Scientist: The target is a bacterial HicB-like antitoxin of toxin-antitoxin system domain-containing protein.

Target sequence: MTNYLYPAIFTLESNGSYFVKFPDIEGCYTQGDNLHDAYEMAQDVLCLRLYDLEESKEIIPSPSSPDSIKPEHGSFVTLISADTLEYRKFNDNKAIKKTLTIPQWLNIMAEREGINFSQVLQSALKDQLGIQ

Starting minibinder: SARAERLVRSFKNISERLIAAEGKDDLAIFVELFIMRYGDELSEDDVREMERILRRIGEASPELRRVTERAIEKVRGR

Co-folded model of the target and the binder:
């Protein structure tokens, strides 16, 4: 799973900024200068934490129902989405080996032309997945 | 830079709220994530300021000192 939705608690500060807490996810806090900024920062930190949990193969906490969260006066609950696949496309370029076979005639022709097999494969995969 | 100053200010505010709001067990995890996300944007002076903030928090009790020392290790290891 790479698409996630978690409740977050937004608390308006006296200076107009927002403090953000994800009650289901340890250490997942942020702050934004205004509501729009806080939403973007919340999405960013949530995505980073989930990515980190995925890479570490740790258990990803189940999200609470927004209804089960009782925010204090001056706070509100909203749902924040994160897409760790999008995060990986721009931040995780670790190469792995894949052993493949192709017809010999095709291999000979490609090698004669100096074709980079890895680059061709990556481009084709991105096209099939609808990714840029 | 203005962005780095904002980041350090946010770090201080969040760390202090975690201690005040009974979130001290989350402090080391928060610091680890903060460094993971923003560490490349921080100068050595910014890092020293973050360490100073954590040390000041840890002066309040032996338990907070233990928690903040773990967090300082994360800051230094960036």
């Amino acid at each position: 799973m790479t698409n996630y939705l978690y409740p977050a608690i937004f608390t308006l500060e006296s200076n107009g900024s927002y403090f953000v807490k994800f009650p289901d996810i340890e250490g997942c806090y942020t702050q934004g200068d205004n509501l729009h900024d806080a939403y973007e920062m919340a999405q960013d930190v949530l995505c980073l934490r989930l990515y980190d949990l995925e890479e570490s193969k740790e258990i990803i906490p189940s999200p609470s129902s927004p209804d089960s969260i009782k925010p204090e006066h001056g706070s509100f609950v909203t749902l924040i989405s994160a897409d760790t696949l999008e995060y990986r496309k721009f931040n995780d370029n670790k190469a792995i080996k894949k052993t493949l076979t192709i017809p010999q005639w095709l291999n000979i022709m490609a090698e004669r032309e100096g074709i980079n097999f890895s680059q061709v494969l990556q481009s084709a995969l991105k096209d099939q997945l609808g990714i840029q | 830079s203005a962005r780095a100053e904002r980041l350090v200010r946010s770090f201080k505010n969040i760390s202090e709220r975690l201690i005040a709001a009974e979130g001290k067990d989350d402090l080391a995890i928060f610091v680890e994530l903060f460094i993971m996300r923003y560490g490349d944007e921080l100068s050595e002076d910014d890092v020293r300021e973050m360490e100073r903030i954590l040390r000041r928090i840890g002066e309040a009790s032996p338990e907070l000192r233990r928690v903040t020392e773990r967090a300082i290790e994360k800051v230094r290891g960036r």

Colleague: Every structure and outcome here is a computed prediction, not a laboratory measurement.

Scientist: Would you rate the binder substitutions I14L, F30L and M36Q together as positive, negative or null for affinity?

Colleague: Negative, by prediction, so the start remains the parent. Leu14 keeps isoleucine's contacts with target Phe19, Thr30 and Gln31. However, Leu30 only grazes target Tyr29, where phenylalanine packed, and polar Gln36 loosens methionine's hold on target Leu48 and Asp52. Poorer packing along helix 2 may be the cost.

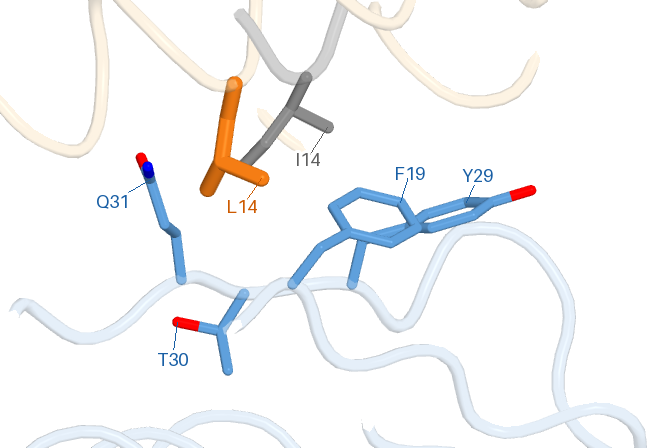
I14L beside target Phe19, Tyr29, Thr30 and Gln31, with the old side chain gray, the new one orange and target residues blue. Throughout, dashed lines are the polar contacts of just the one model drawn; the text goes by what most predictions agree on, which may be fewer bonds.

Scientist: Do R17F, F30N and L33N compromise recognition of the target?

Colleague: Yes, predicted recognition suffers badly, and the parent stays. Its Arg17 forms a salt bridge with target Glu13 and lies against Phe19, while its Phe30 and Leu33 meet target Tyr29 and Arg49. The variant cannot be placed reliably, perhaps because a charge pair and hydrophobic packing go at once.

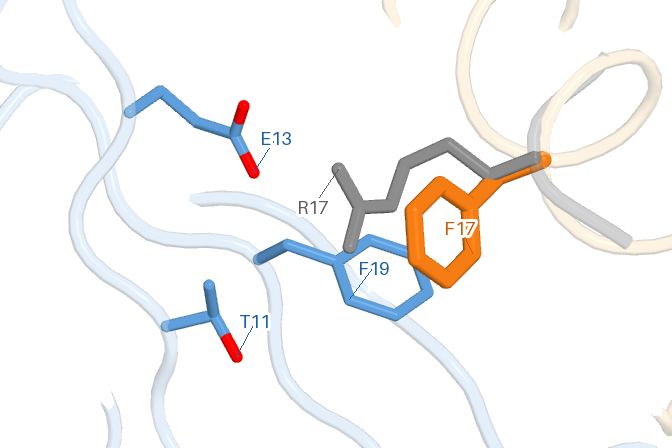
R17F, overlaid on the parent's pose, near target Thr11, Glu13 and Phe19.

Scientist: After Y38F, does binding go down?

Colleague: No, predicted binding goes up, and this design becomes the parent. On helix 2, Tyr38 only brushes target Met41 and Asp44, whereas Phe38 settles against the methionine. Removing the hydroxyl probably suits that nonpolar neighbor. Binder Asn13 also gains a hydrogen bond to target Gln31.

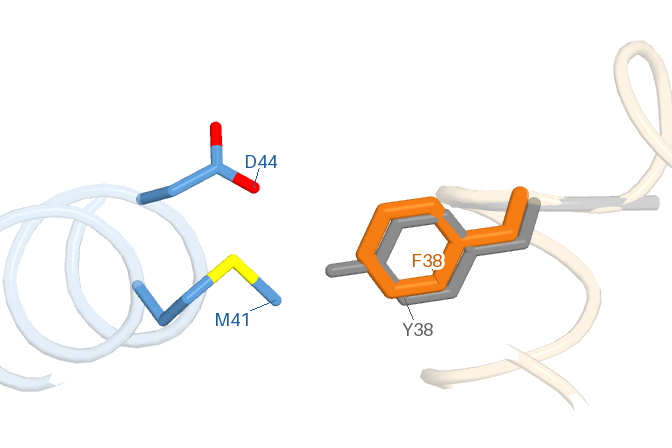
Y38F beside target Met41 and Asp44.

Scientist: I need a binder at least as good as the parent. Does S10I with R48D clear that bar?

Colleague: Yes, it is predicted to surpass it, and both substitutions carry forward. On helix 1, Ser10 lightly touches target Gln31, and Ile10 reaches Met41 as well. Position 48, on helix 3, has no stable contact either way. Added nonpolar surface may help, but the two effects cannot be separated.

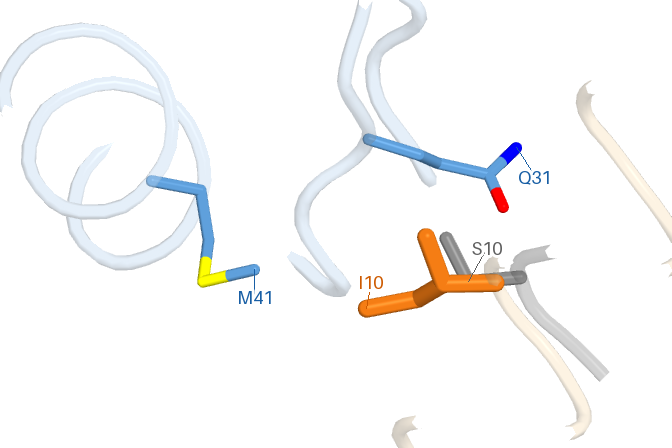
S10I beside target Gln31 and Met41.

Scientist: Following R17V, I29Y and F38Y, how does binding compare with the parent's?

Colleague: It is modelled as far weaker, so none is kept. Val17 still meets target Phe19 but cannot pair with Glu13. Tyr29 retains isoleucine's contact with target Glu26 and loses Gly27. Tyr38 gains a hydrogen bond to target Asp44, which apparently does not compensate.

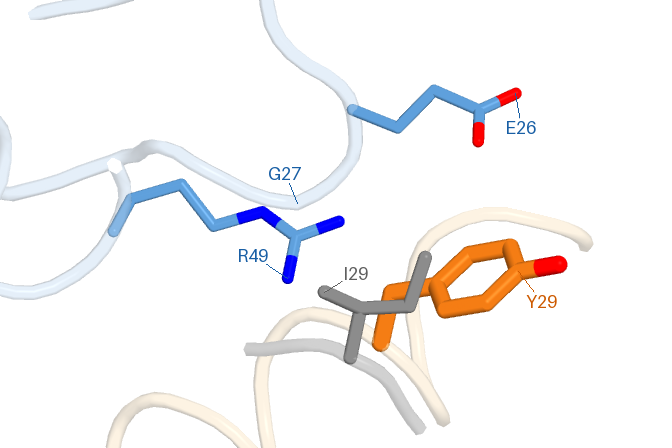
I29Y beside target Glu26, Gly27 and Arg49.

Scientist: Does the design bind better with L18Y?

Colleague: No, predicted binding is much worse, and leucine stays. On helix 1, Leu18 rests against target Tyr29, and tyrosine adds contact with Phe19. Despite other gains, binder Asp26 loses its hydrogen bond to target Tyr29 and its packing against Gly27. The larger ring may disturb the fit around it.

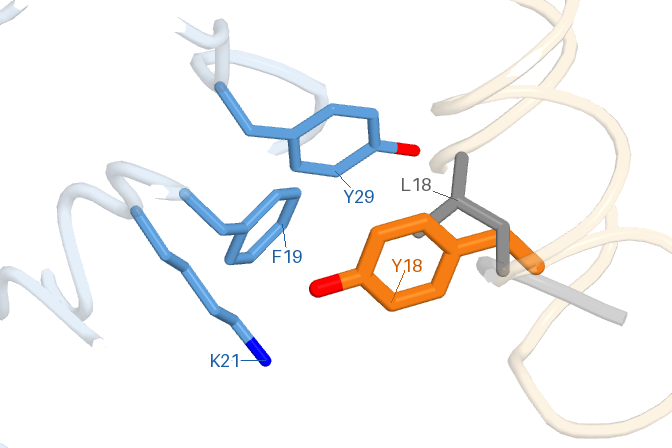
L18Y beside target Phe19, Lys21 and Tyr29.

Scientist: Is N13L positive, negative or null for affinity?

Colleague: Negative, the prediction says, so Asn13 remains. Its amide hydrogen-bonds to Gln31 on a target strand. Leucine's side chain cannot, and only skims that glutamine and target Phe19, which suggests a polar partner suits this spot.

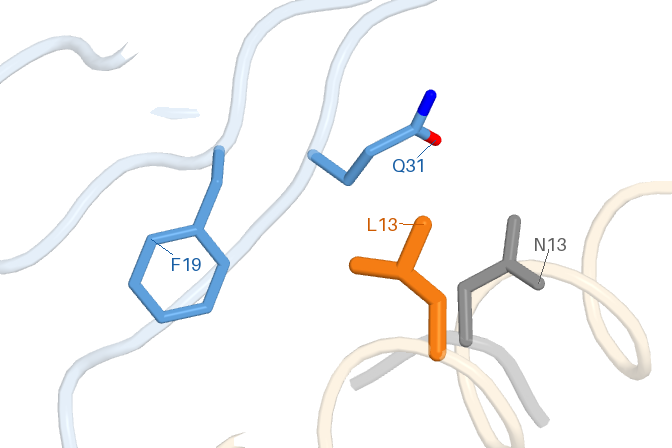
N13L beside target Phe19 and Gln31.

Scientist: Do R6K and I29P compromise recognition?

Colleague: No, computed recognition improves, making this the parent. On helix 1, Arg6 pairs with target Asp37, while Lys6 bridges both Asp33 and Asp37. Pro29 keeps target Glu26 but gives up Gly27, and binder Phe30 and Leu33 gain packing. Either the charge pairing or the adjusted helix 2 contacts could be responsible.

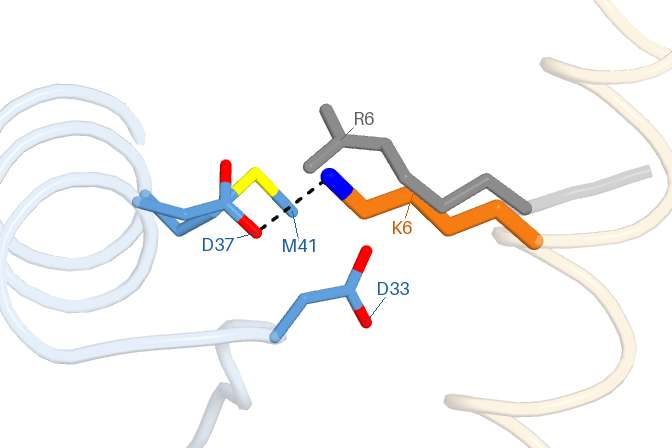
R6K beside target Asp33, Asp37 and Met41.

Scientist: Does binding drop after G23L?

Colleague: Yes, it is predicted to drop sharply, and the parent stands. Gly23 sits in a binder loop without lasting target contact, and leucine merely grazes target Tyr29. The contacts don't explain the loss, though glycine may allow a turn that leucine strains in this parent.

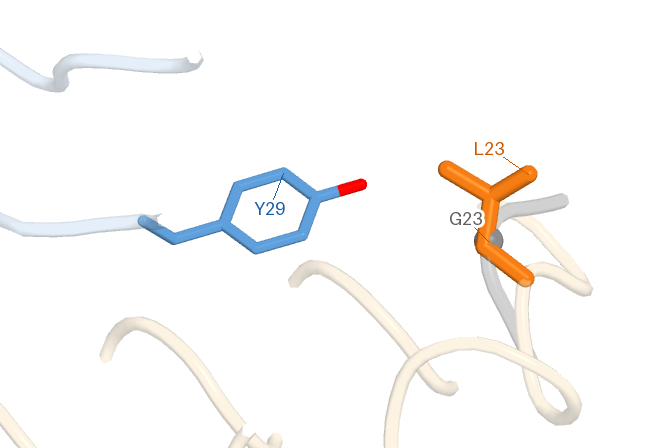
G23L near target Tyr29.

Scientist: Is a design with P29I and R66E at least as good as the parent?

Colleague: It roughly matches it in predicted binding, but does not replace it. Ile29 regains target Gly27 alongside Glu26, while binder Lys6 loses its bridge to target Asp33. Position 66, on helix 4, has no steady partner on the target before or after. The gains and losses may cancel.

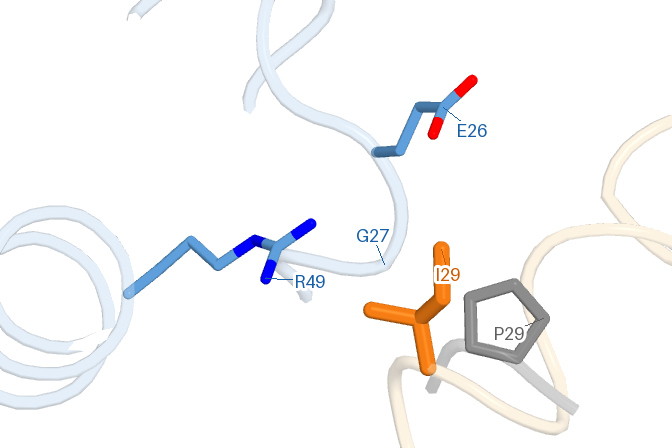
P29I beside target Glu26, Gly27 and Arg49.

Scientist: With D26S and M36F, how does the binder compare?

Colleague: It is expected to bind far worse, so both are dropped. Ser26 removes a negative charge near target Glu26 and keeps the hydrogen bond to Tyr29. But where Met36 lies against target Leu48 and Asp52, Phe36 scarcely reaches the aspartate, and binder Lys6 and Leu33 lose contacts too. A rigid ring may fit this target helix poorly, though serine could share the blame.

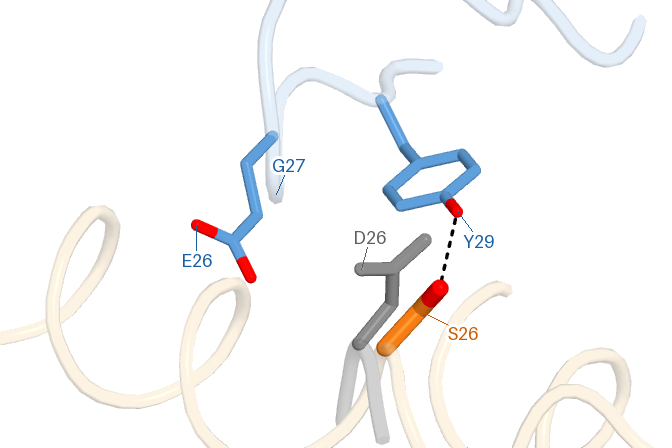
D26S beside target Glu26, Gly27 and Tyr29.

Scientist: Is binding better with I14Y and L33R?

Colleague: No, it is computed to be far worse, and the parent is unchanged. Its Ile14 nestles against target Phe19, Tyr29 and Thr30, and its Leu33 against target Cys28, Val45, Leu48 and Arg49. No dependable pose emerges for the variant. Extra bulk and charge probably fit these largely nonpolar sites badly.

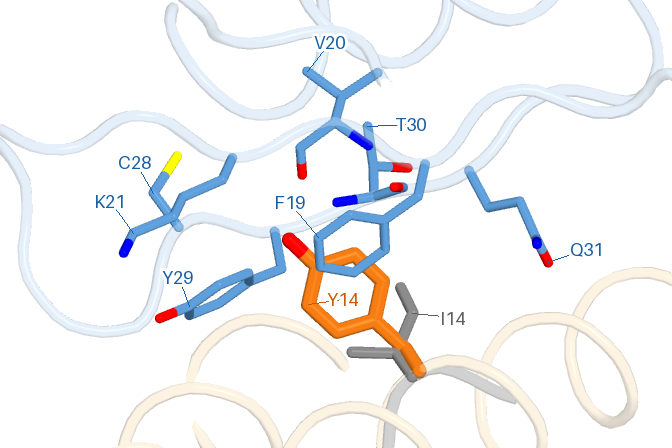
I14Y, overlaid on the parent's pose, near target Phe19, Tyr29, Thr30 and Gln31.

Scientist: How would you rate I19A, G23L and P29I together for affinity?

Colleague: Positive in the prediction, and all three carry forward. Ile29 adds target Gly27 to proline's contact with Glu26, Leu23 again brushes target Tyr29, and neither residue at binder position 19 steadily touches the target. Since G23L alone fares so poorly, context seems to matter. A smaller residue at 19, on helix 1, might make room for the loop leucine, but the contacts don't establish that.

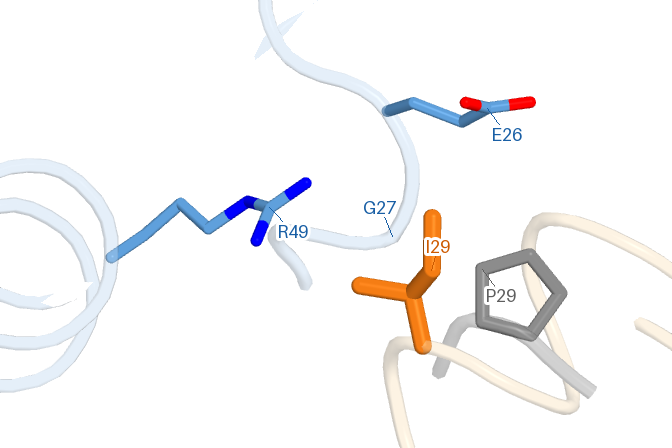
P29I with target Glu26, Gly27 and Arg49.

Scientist: Do K6H, R17V and I29Q compromise recognition?

Colleague: Yes, severely in the prediction, so the parent stays. Its Lys6 and Arg17 form salt bridges with target Asp37 and Glu13, and its Ile29 covers the target loop at Glu26 and Gly27. The variant's placement is uncertain, plausibly because valine and mostly neutral histidine cannot replace those charges, while glutamine offers less nonpolar surface.

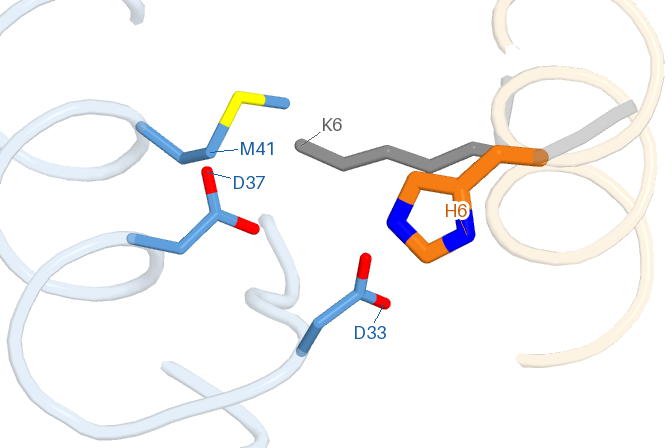
K6H, overlaid on the parent's pose, near target Asp33, Asp37 and Met41.

Scientist: Does binding go down after I14V?

Colleague: No, modelled binding stays about level, and Ile14 is retained. Valine meets the same target residues, Phe19, Tyr29 and Thr30, so this strand surface seems to tolerate a slightly smaller branched side chain.

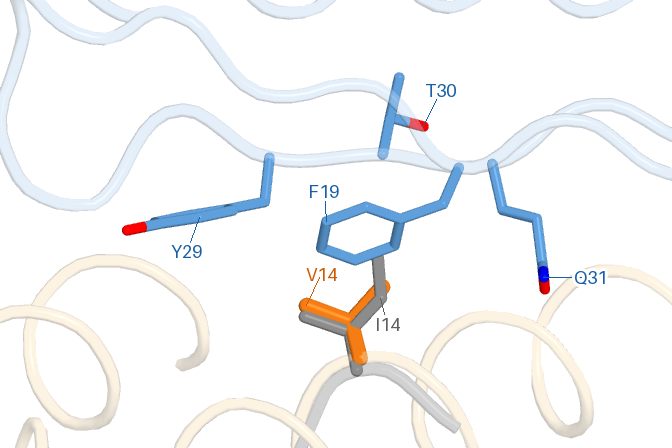
I14V beside target Phe19, Tyr29, Thr30 and Gln31.

Scientist: Does F30L with F38H at least match the parent?

Colleague: No, its predicted binding falls short, and neither is kept. Binder position 30 touches target Gly27 and Tyr29 only lightly with either residue, while His38 loses phenylalanine's faint contact with target Met41 and Asp44. A more polar ring may suit the methionine less, but such slight contacts explain little.

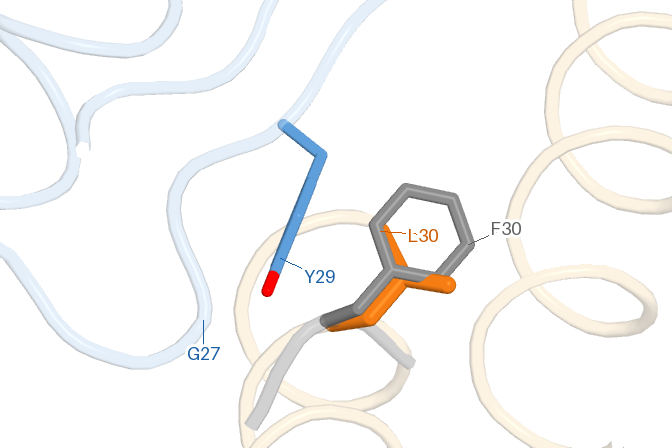
F30L beside target Gly27 and Tyr29.

Scientist: Which design is best overall?

Colleague: The one carrying R6K, S10I, I19A, G23L, Y38F and R48D, with Ile29 as in the start. It is predicted to bind far better than the starting design, through a confidently modelled interface.

Its sequence: SARAEKLVRIFKNISERLAAAELKDDLAIFVELFIMRFGDELSEDDVDEMERILRRIGEASPELRRVTERAIEKVRGR

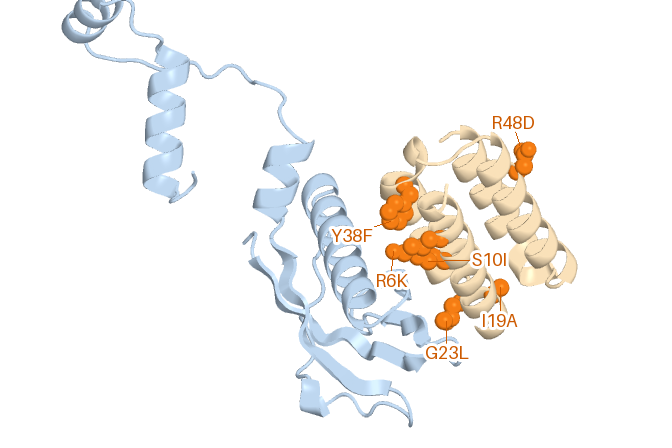
The final complex, with the target pale blue, the binder pale orange and side chains that differ from the start as orange spheres.

Scientist: What does this target want from a binder?

Colleague: On helix 1, the predictions favor positive charges facing the target's acids: Lys6 toward Asp37, Arg9 toward Asp33 and Arg17 toward Glu13. Against the target's strands, they favor a hydrogen-bonding Asn13, isoleucine or valine at 14, and leucine at 18.

On helix 2, they favor nonpolar Leu33 and Met36 around target Leu48, isoleucine or proline at 29 against the target loop, and phenylalanine over tyrosine at 38. Binder Asp26 hydrogen-bonds to target Tyr29, and binder Arg37 pairs with target Asp44.

They disfavor tyrosine at 18, leucine at 13, and leucine at 23 without its accompanying substitutions. With less certainty, because those substitutions come in groups, they also argue against removing the charges at 6 and 17, replacing Phe30 or Met36, and putting a bulky ring at 14 or a polar side chain at 33.